# Reshaping a minibinder against AsnC

The target is the regulatory protein AsnC from Alphaproteobacteria, possibly a single domain of it. Its site is an exposed β-strand flanked by helices, offering backbone hydrogen bonds, hydrophobic patches and several charges.

Target sequence: MDDLDLRLISLLRHDGRRSVSELAGDLKVSRATVRSRMEKLVDTGEILGFTAVLRDDWRDLPIRAVTLVVVDGHNTEPVIRSLSAMTEVRAIHSTNGKWDLVLDVATRDLAAFDDALNRIRLIEGITGTETSLLLTTRKGPAVSASEFKDVLG

Starting binder, 78 residues: GPPGYALYDSNIKGIGYLRISASFDENNYVVKHKVEMKVKNPKVKKKLEELAKQMKPGMSKEEFKKIMDEMAEAFRSQ

Every structure and outcome here comes from computation, not experiment.

The binder's first strand pairs with the target's backbone at Thr129, Thr131 and Leu133. Each round alters the running best, initially this starting design. Changed residues always belong to the binder, and residues numbered above 78 to the target.

## Round 1: p.Asn11Trp

Asn11, on the first strand, rests against Arg121 and makes a backbone hydrogen bond with Thr129. How does the tryptophan variant compare with the running best in affinity?

Prediction: It outperforms the starting design and becomes the running best.

Trp11 keeps both contacts and spreads over Ile126, Thr127 and Gly128, while binder Ile12 leaves Gly128. The broad indole ring probably helps by covering surface that asparagine cannot reach.

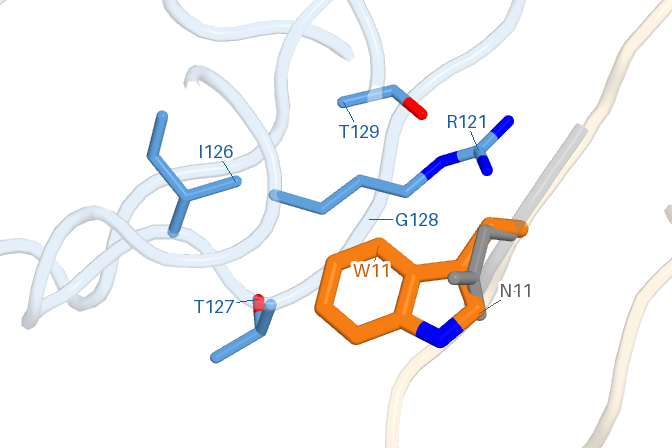
The p.Asn11Trp change beside target Arg121 and Ile126 to Thr129, with the old side chain gray, the new one orange and target residues blue. Only one of the repeated predictions is pictured each time, with dashes for its possible hydrogen bonds; some don't hold up in repeat predictions, and the text doesn't count them.

## Round 2: p.Tyr8Lys, p.Asp9Ile and p.Trp11Tyr

Tyr8 hydrogen-bonds to Glu130, Asp9 touches Leu117 and forms a salt bridge with Arg121, and Trp11 covers its patch. Are these changes tolerated without loss of affinity?

Prediction: No, affinity is lost, and the running best stays.

The binder shifts. Lys8 touches Glu130 and bonds to Ser132, Ile9 keeps only its backbone bond, and Tyr11 misses Ile126 and Thr127. Any of these could contribute.

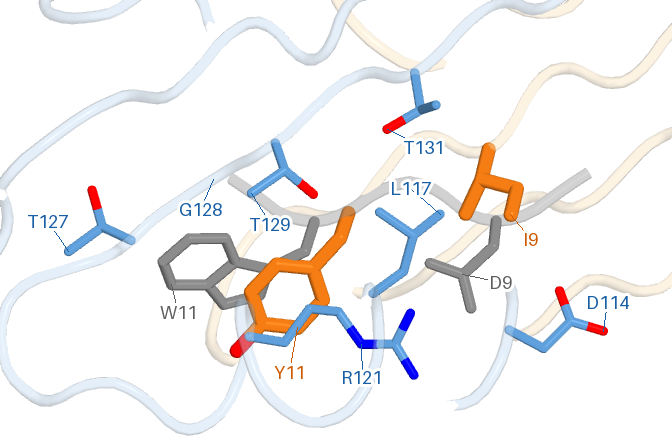
The p.Trp11Tyr and p.Asp9Ile changes with target Asp114, Leu117, Arg121, Thr127 to Thr129 and Thr131.

## Round 3: p.Pro42Lys and p.Pro57Glu

Neither Pro42, in the first helix, nor Pro57, in a loop, steadily touches the target. Does replacing them strengthen binding?

Prediction: No, binding stays about the same, and neither change is kept.

The new side chains also make no lasting contact, which likely explains the indifference.

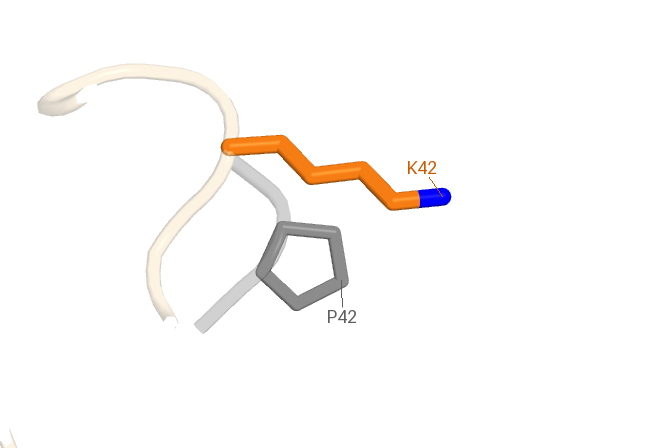
The p.Pro42Lys change, with no target residue near enough to draw.

## Round 4: p.Leu7Glu, p.Ser10Asn and p.Arg76Phe

Leu7 nestles against Phe113 and Leu133. Ser10 bonds to the Thr129 backbone and touches Glu130, with which Arg76, in the second helix, forms a salt bridge. Is this variant an upgrade or a downgrade for binding?

Prediction: A large downgrade, so it is dropped.

The model finds no reliable placement for the binder. Burying a charge in Leu7's hydrophobic spot is a plausible cause, though the three changes cannot be separated.

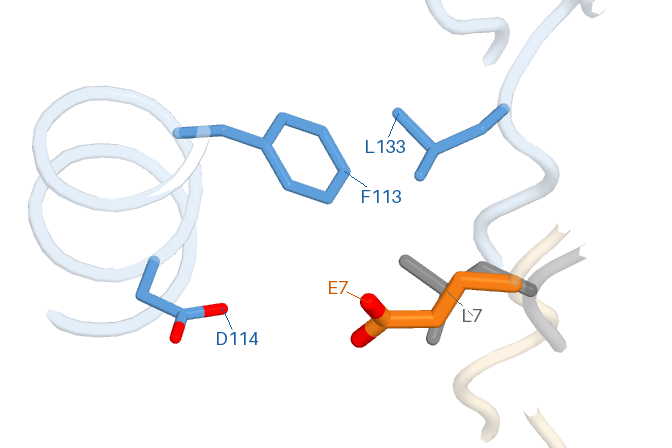
The p.Leu7Glu change with target Phe113, Asp114 and Leu133.

## Round 5: p.Ala6Val, p.Trp11Glu and p.Arg76Ile

Ala6, on the first strand, grazes Leu135. Trp11 lies across Arg121 and Ile126 to Gly128, and Arg76 pairs with Glu130. Is the binder improved?

Prediction: It appears not; binding hardly changes, and the running best stays.

Val6 meets Leu135, Glu11 forms a salt bridge with Arg121, and Ile76 leans on Trp99 and Glu130. These gains may offset the lost ring and arginine.

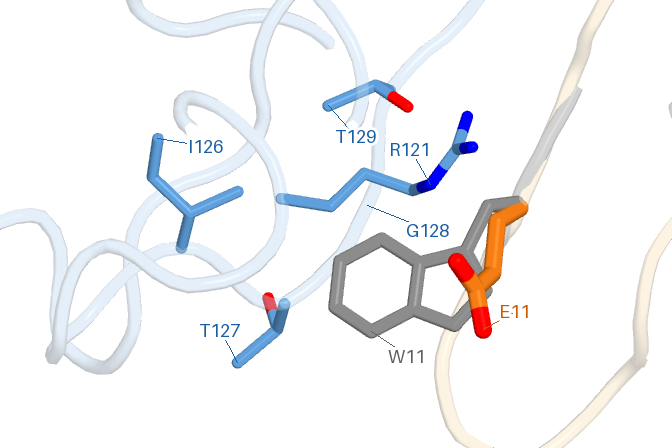
The p.Trp11Glu change with target Arg121 and Ile126 to Thr129.

## Round 6: p.Ala6Leu

Ala6 only just reaches Leu135. With leucine there, does the binder become less sticky?

Prediction: No, it is about equally sticky, and alanine stays.

Leu6 does settle against Leu135, but that extra contact seems to be worth little.

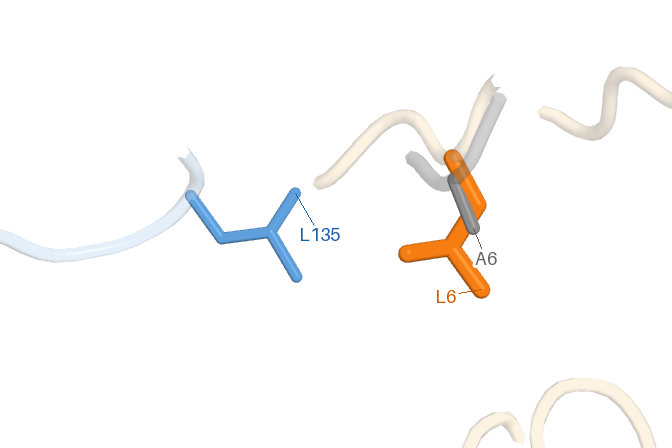
The p.Ala6Leu change with target Leu135.

## Round 7: p.Arg76Lys

Arg76 lies against Glu130 in a salt bridge. How does the lysine variant's affinity compare?

Prediction: It matches the running best closely and is not adopted.

Lys76 forms the same bridge, so either long, positive side chain appears to serve.

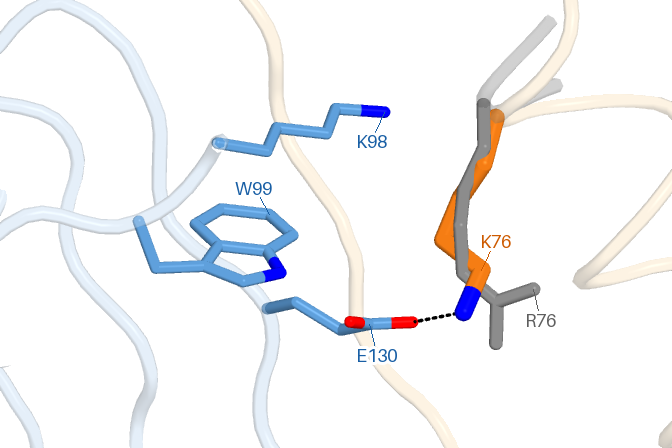
The p.Arg76Lys change with target Lys98, Trp99 and Glu130.

## Round 8: p.Asp9Ser

Asp9 touches Leu117, pairs with Arg121 and bonds to the Thr131 backbone. Is serine tolerated?

Prediction: Yes, with affinity essentially unchanged, though aspartate is retained.

The binder shifts, and Ser9 keeps the backbone bond while hydrogen-bonding to Arg121. A neutral polar partner can apparently stand in for the salt bridge.

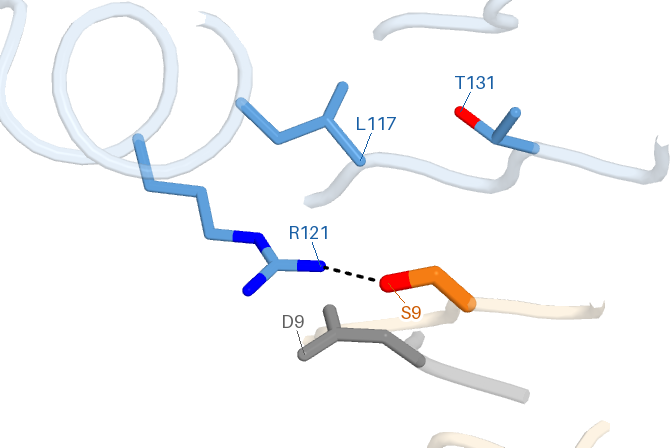
The p.Asp9Ser change with target Leu117, Arg121 and Thr131.

## Round 9: p.Leu7Phe, p.Trp11Ser and p.Tyr17Trp

Leu7 sits against Phe113 and Leu133, while Trp11 and the second strand's Tyr17 both touch Arg121. Do these changes strengthen binding?

Prediction: No, binding gets weaker, and the set is discarded.

Phe7 additionally reaches Leu117, but Ser11 gives up Ile126 to Gly128 and Trp17 only brushes Arg121. Losing the large ring at position 11 is a likely, unisolated cost.

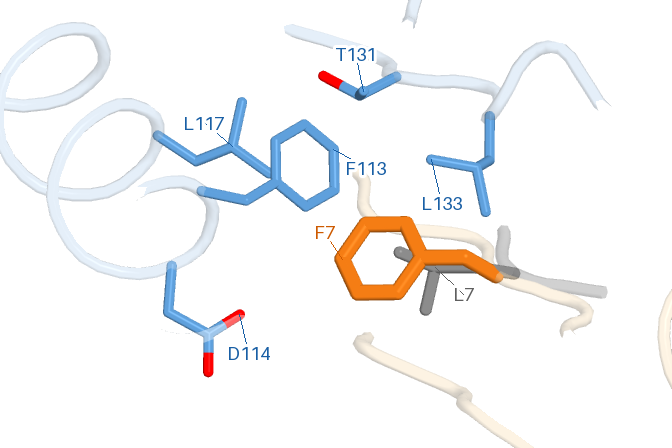
The p.Leu7Phe change with target Phe113, Asp114, Leu117, Thr131 and Leu133.

## Round 10: p.Tyr5Phe

Tyr5, early in the first strand, rests on Leu133. Is removing its hydroxyl an upgrade or a downgrade for binding?

Prediction: Neither; it is a sideways move, and tyrosine stays.

Phe5 touches the target's Ile63, Leu110 and Leu133. In these hydrophobic surroundings the ring probably matters more than the hydroxyl.

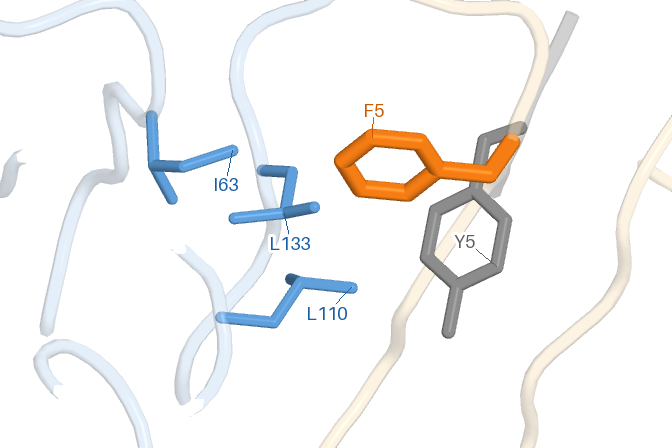
The p.Tyr5Phe change with target Ile63, Leu110 and Leu133.

## Round 11: p.Pro2Val and p.Ser10Gly

Pro2, in the N-terminal loop, has no lasting contact. Ser10 bonds to the Thr129 backbone and touches Glu130. Is the binder improved?

Prediction: It appears so, and this becomes the running best.

Val2 meets the target's Ile63, and binder Gly1 gains a backbone bond with the target's Pro62. Gly10 scarcely touches Thr129 and Glu130. Anchoring the N-terminus may explain the gain, but neither change is tested alone.

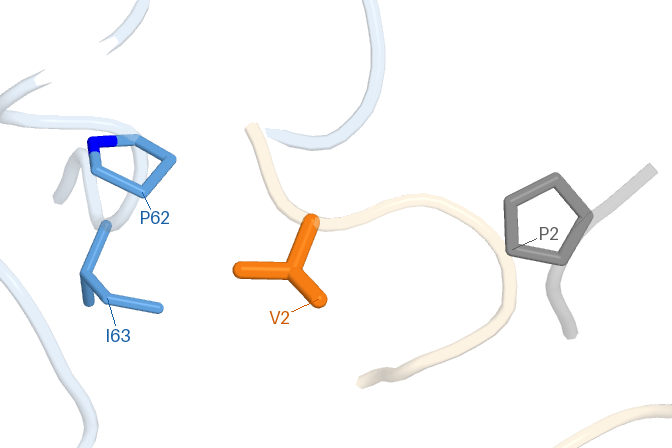
The p.Pro2Val change with target Pro62 and Ile63, the old binder laid onto the new pose.

## Round 12: p.Tyr5Phe

In the current running best, Tyr5 touches Leu110 and Leu133. Does phenylalanine now make the binder less sticky?

Prediction: No, it is about as sticky as before, and tyrosine remains.

Phe5 keeps the same partners, again suggesting that the hydroxyl is dispensable.

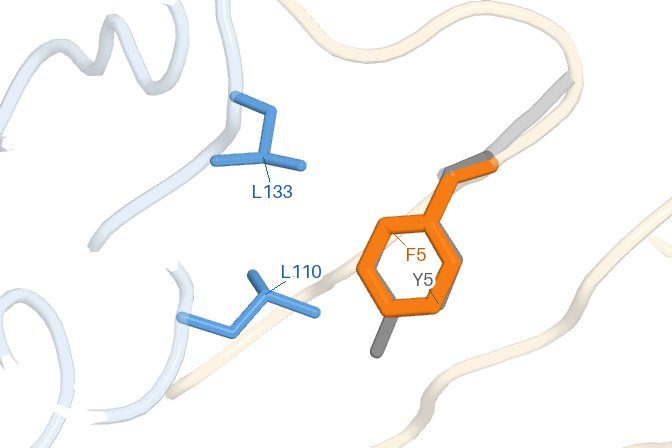
The p.Tyr5Phe change with target Leu110 and Leu133.

## Round 13: p.Ile15Lys, p.Tyr17Trp and p.Phe24Leu

On the second strand, Tyr17 touches Arg121, while Ile15 and Phe24 have no steady target partner. How does this variant's affinity compare?

Prediction: It outperforms the running best and replaces it.

Leu24 reaches Leu135, as do binder Ala6 and Lys61. Lys15 and Trp17 make no lasting contact, and the N-terminus releases the target's Pro62 and Ile63. Closer packing around Leu135 may help, though credit belongs to the set.

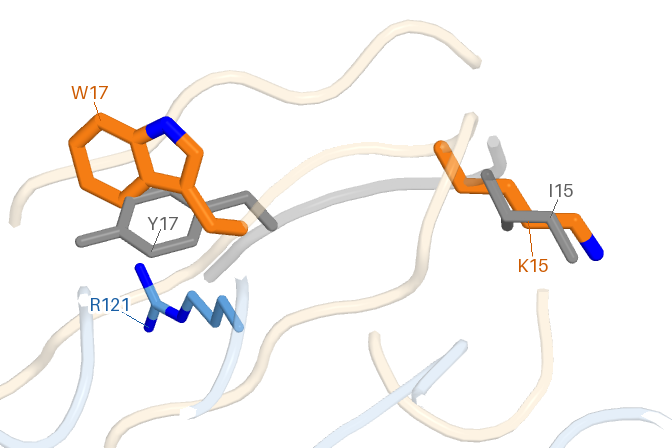
The p.Tyr17Trp and p.Ile15Lys changes with target Arg121.

## Round 14: p.Arg19Phe

Arg19, on the second strand, forms a salt bridge with Asp114 while lying near the like-charged Arg121. Is phenylalanine tolerated?

Prediction: No, affinity drops, so arginine stays.

Phe19 finds no steady partner, and binder Leu7 loses Phe113, although binder Gly4 and Tyr5 gain hydrogen bonds. The bridge seems to outweigh any repulsion from Arg121.

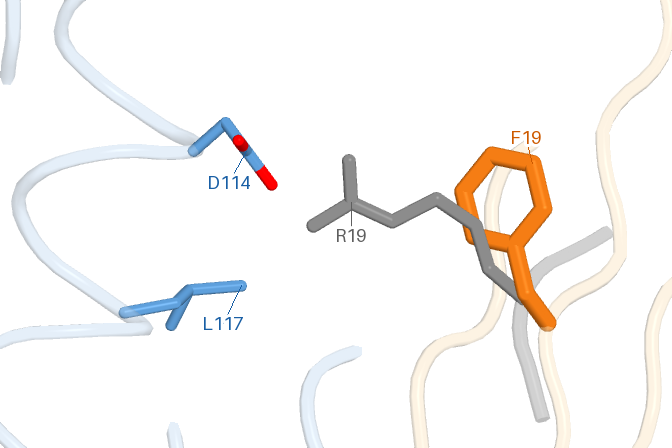
The p.Arg19Phe change with target Asp114 and Leu117.

## Round 15: p.Pro3Lys, p.Pro42Lys and p.Lys61Leu

Pro3, which starts the first strand, and Pro42 currently have no steady contact. Lys61, in the second helix, touches Leu135. Do these changes strengthen binding?

Prediction: Yes, binding strengthens, and all three are carried forward.

Lys3 meets Ala145 and binder Tyr5 gains Leu152, while Lys42 and Leu61 make no lasting contact. Better engagement of the target's C-terminal helical region is a plausible reason, though no single change is isolated.

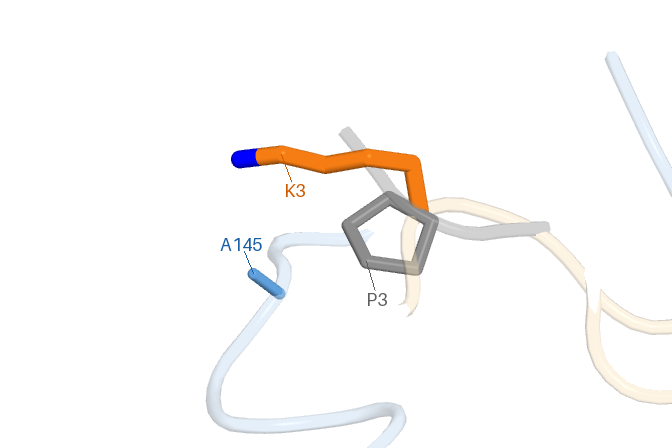
The p.Pro3Lys change with target Ala145, the old binder laid onto the new pose.

## Round 16: p.Asp9Ser and p.Trp11Tyr

Asp9 touches Leu117 and pairs with Arg121, and Trp11 spans Arg121 and Ile126 to Gly128. For binding, is this an upgrade or a downgrade?

Prediction: A downgrade, and the running best stays.

Ser9 hydrogen-bonds to Arg121, Tyr11 misses Ile126, and binder Tyr5 loses Leu133 and Leu152. Since p.Asp9Ser alone was neutral in an earlier design, the smaller ring is the likelier cause.

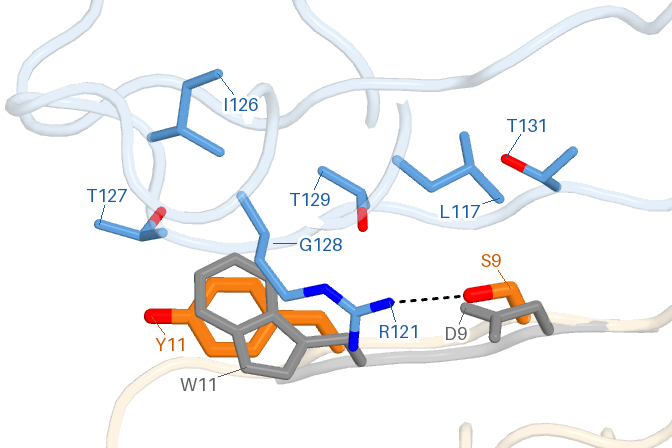
The p.Trp11Tyr and p.Asp9Ser changes with target Leu117, Arg121, Ile126 to Thr129 and Thr131.

## Round 17: p.Val2Ala and p.Arg19Val

Val2 now lies against Phe148 and Leu152, and Arg19 pairs with Asp114. Is the binder improved?

Prediction: It appears not; binding worsens, and both changes are dropped.

Neither Ala2 nor Val19 holds a target contact. The result fits the cost of losing Arg19 in round 14, and the shorter residue at position 2 may add to it.

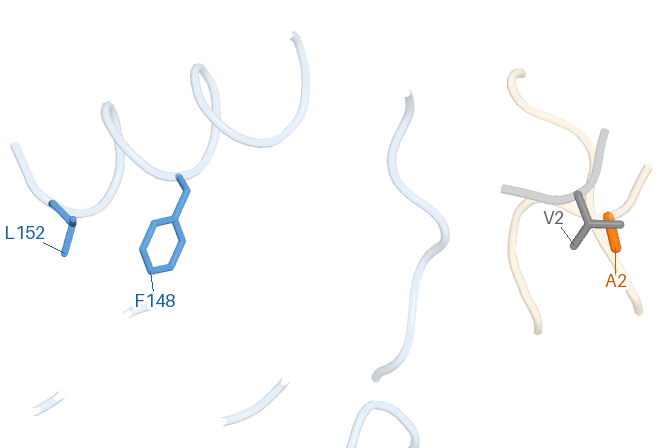
The p.Val2Ala change with target Phe148 and Leu152.

## The overall best design

The best design comes from round 15 and includes the changes of rounds 1, 11 and 13. It is predicted to bind far better than the start, with a confidently modelled interface.

Final sequence: GVKGYALYDGWIKGKGWLRISASLDENNYVVKHKVEMKVKNKKVKKKLEELAKQMKPGMSLEEFKKIMDEMAEAFRSQ

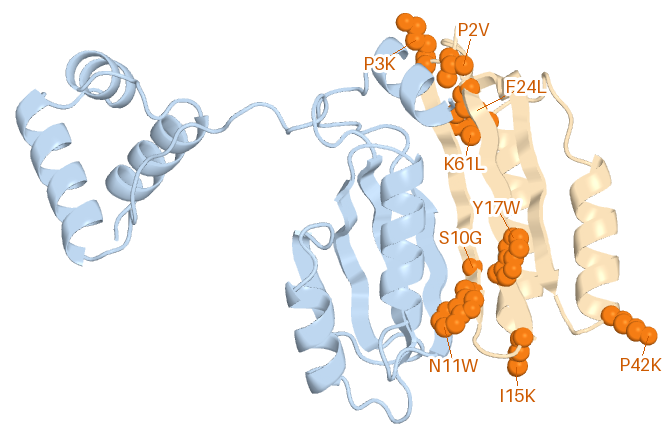
The final complex, with the target pale blue, the binder pale orange and side chains that differ from the start as orange spheres.

## What this target wants

The predictions favor a binder that pairs its backbone with the target's strand, through positions 7, 9, 11 and 13. Position 11 prefers tryptophan, covering Arg121 and Ile126 to Gly128. Variants with tyrosine or serine there fare worse, while glutamate holds level alongside other changes.

Hydrophobic side chains suit the other end: leucine at 7 against Phe113 and Leu133, an aromatic ring at 5 near Leu110, and valine at 2 against Phe148 and Leu152.

Among polar contacts, the clearest preference is for Arg19 opposite Asp114. Position 9 accepts aspartate or serine facing Arg121, and position 76 arginine or lysine facing Glu130. Extra bulk at position 6 brings no evident gain. The predictions argue against hydrophobic replacements for Arg19 and, less directly, against shrinking Trp11 or placing a charge at position 7.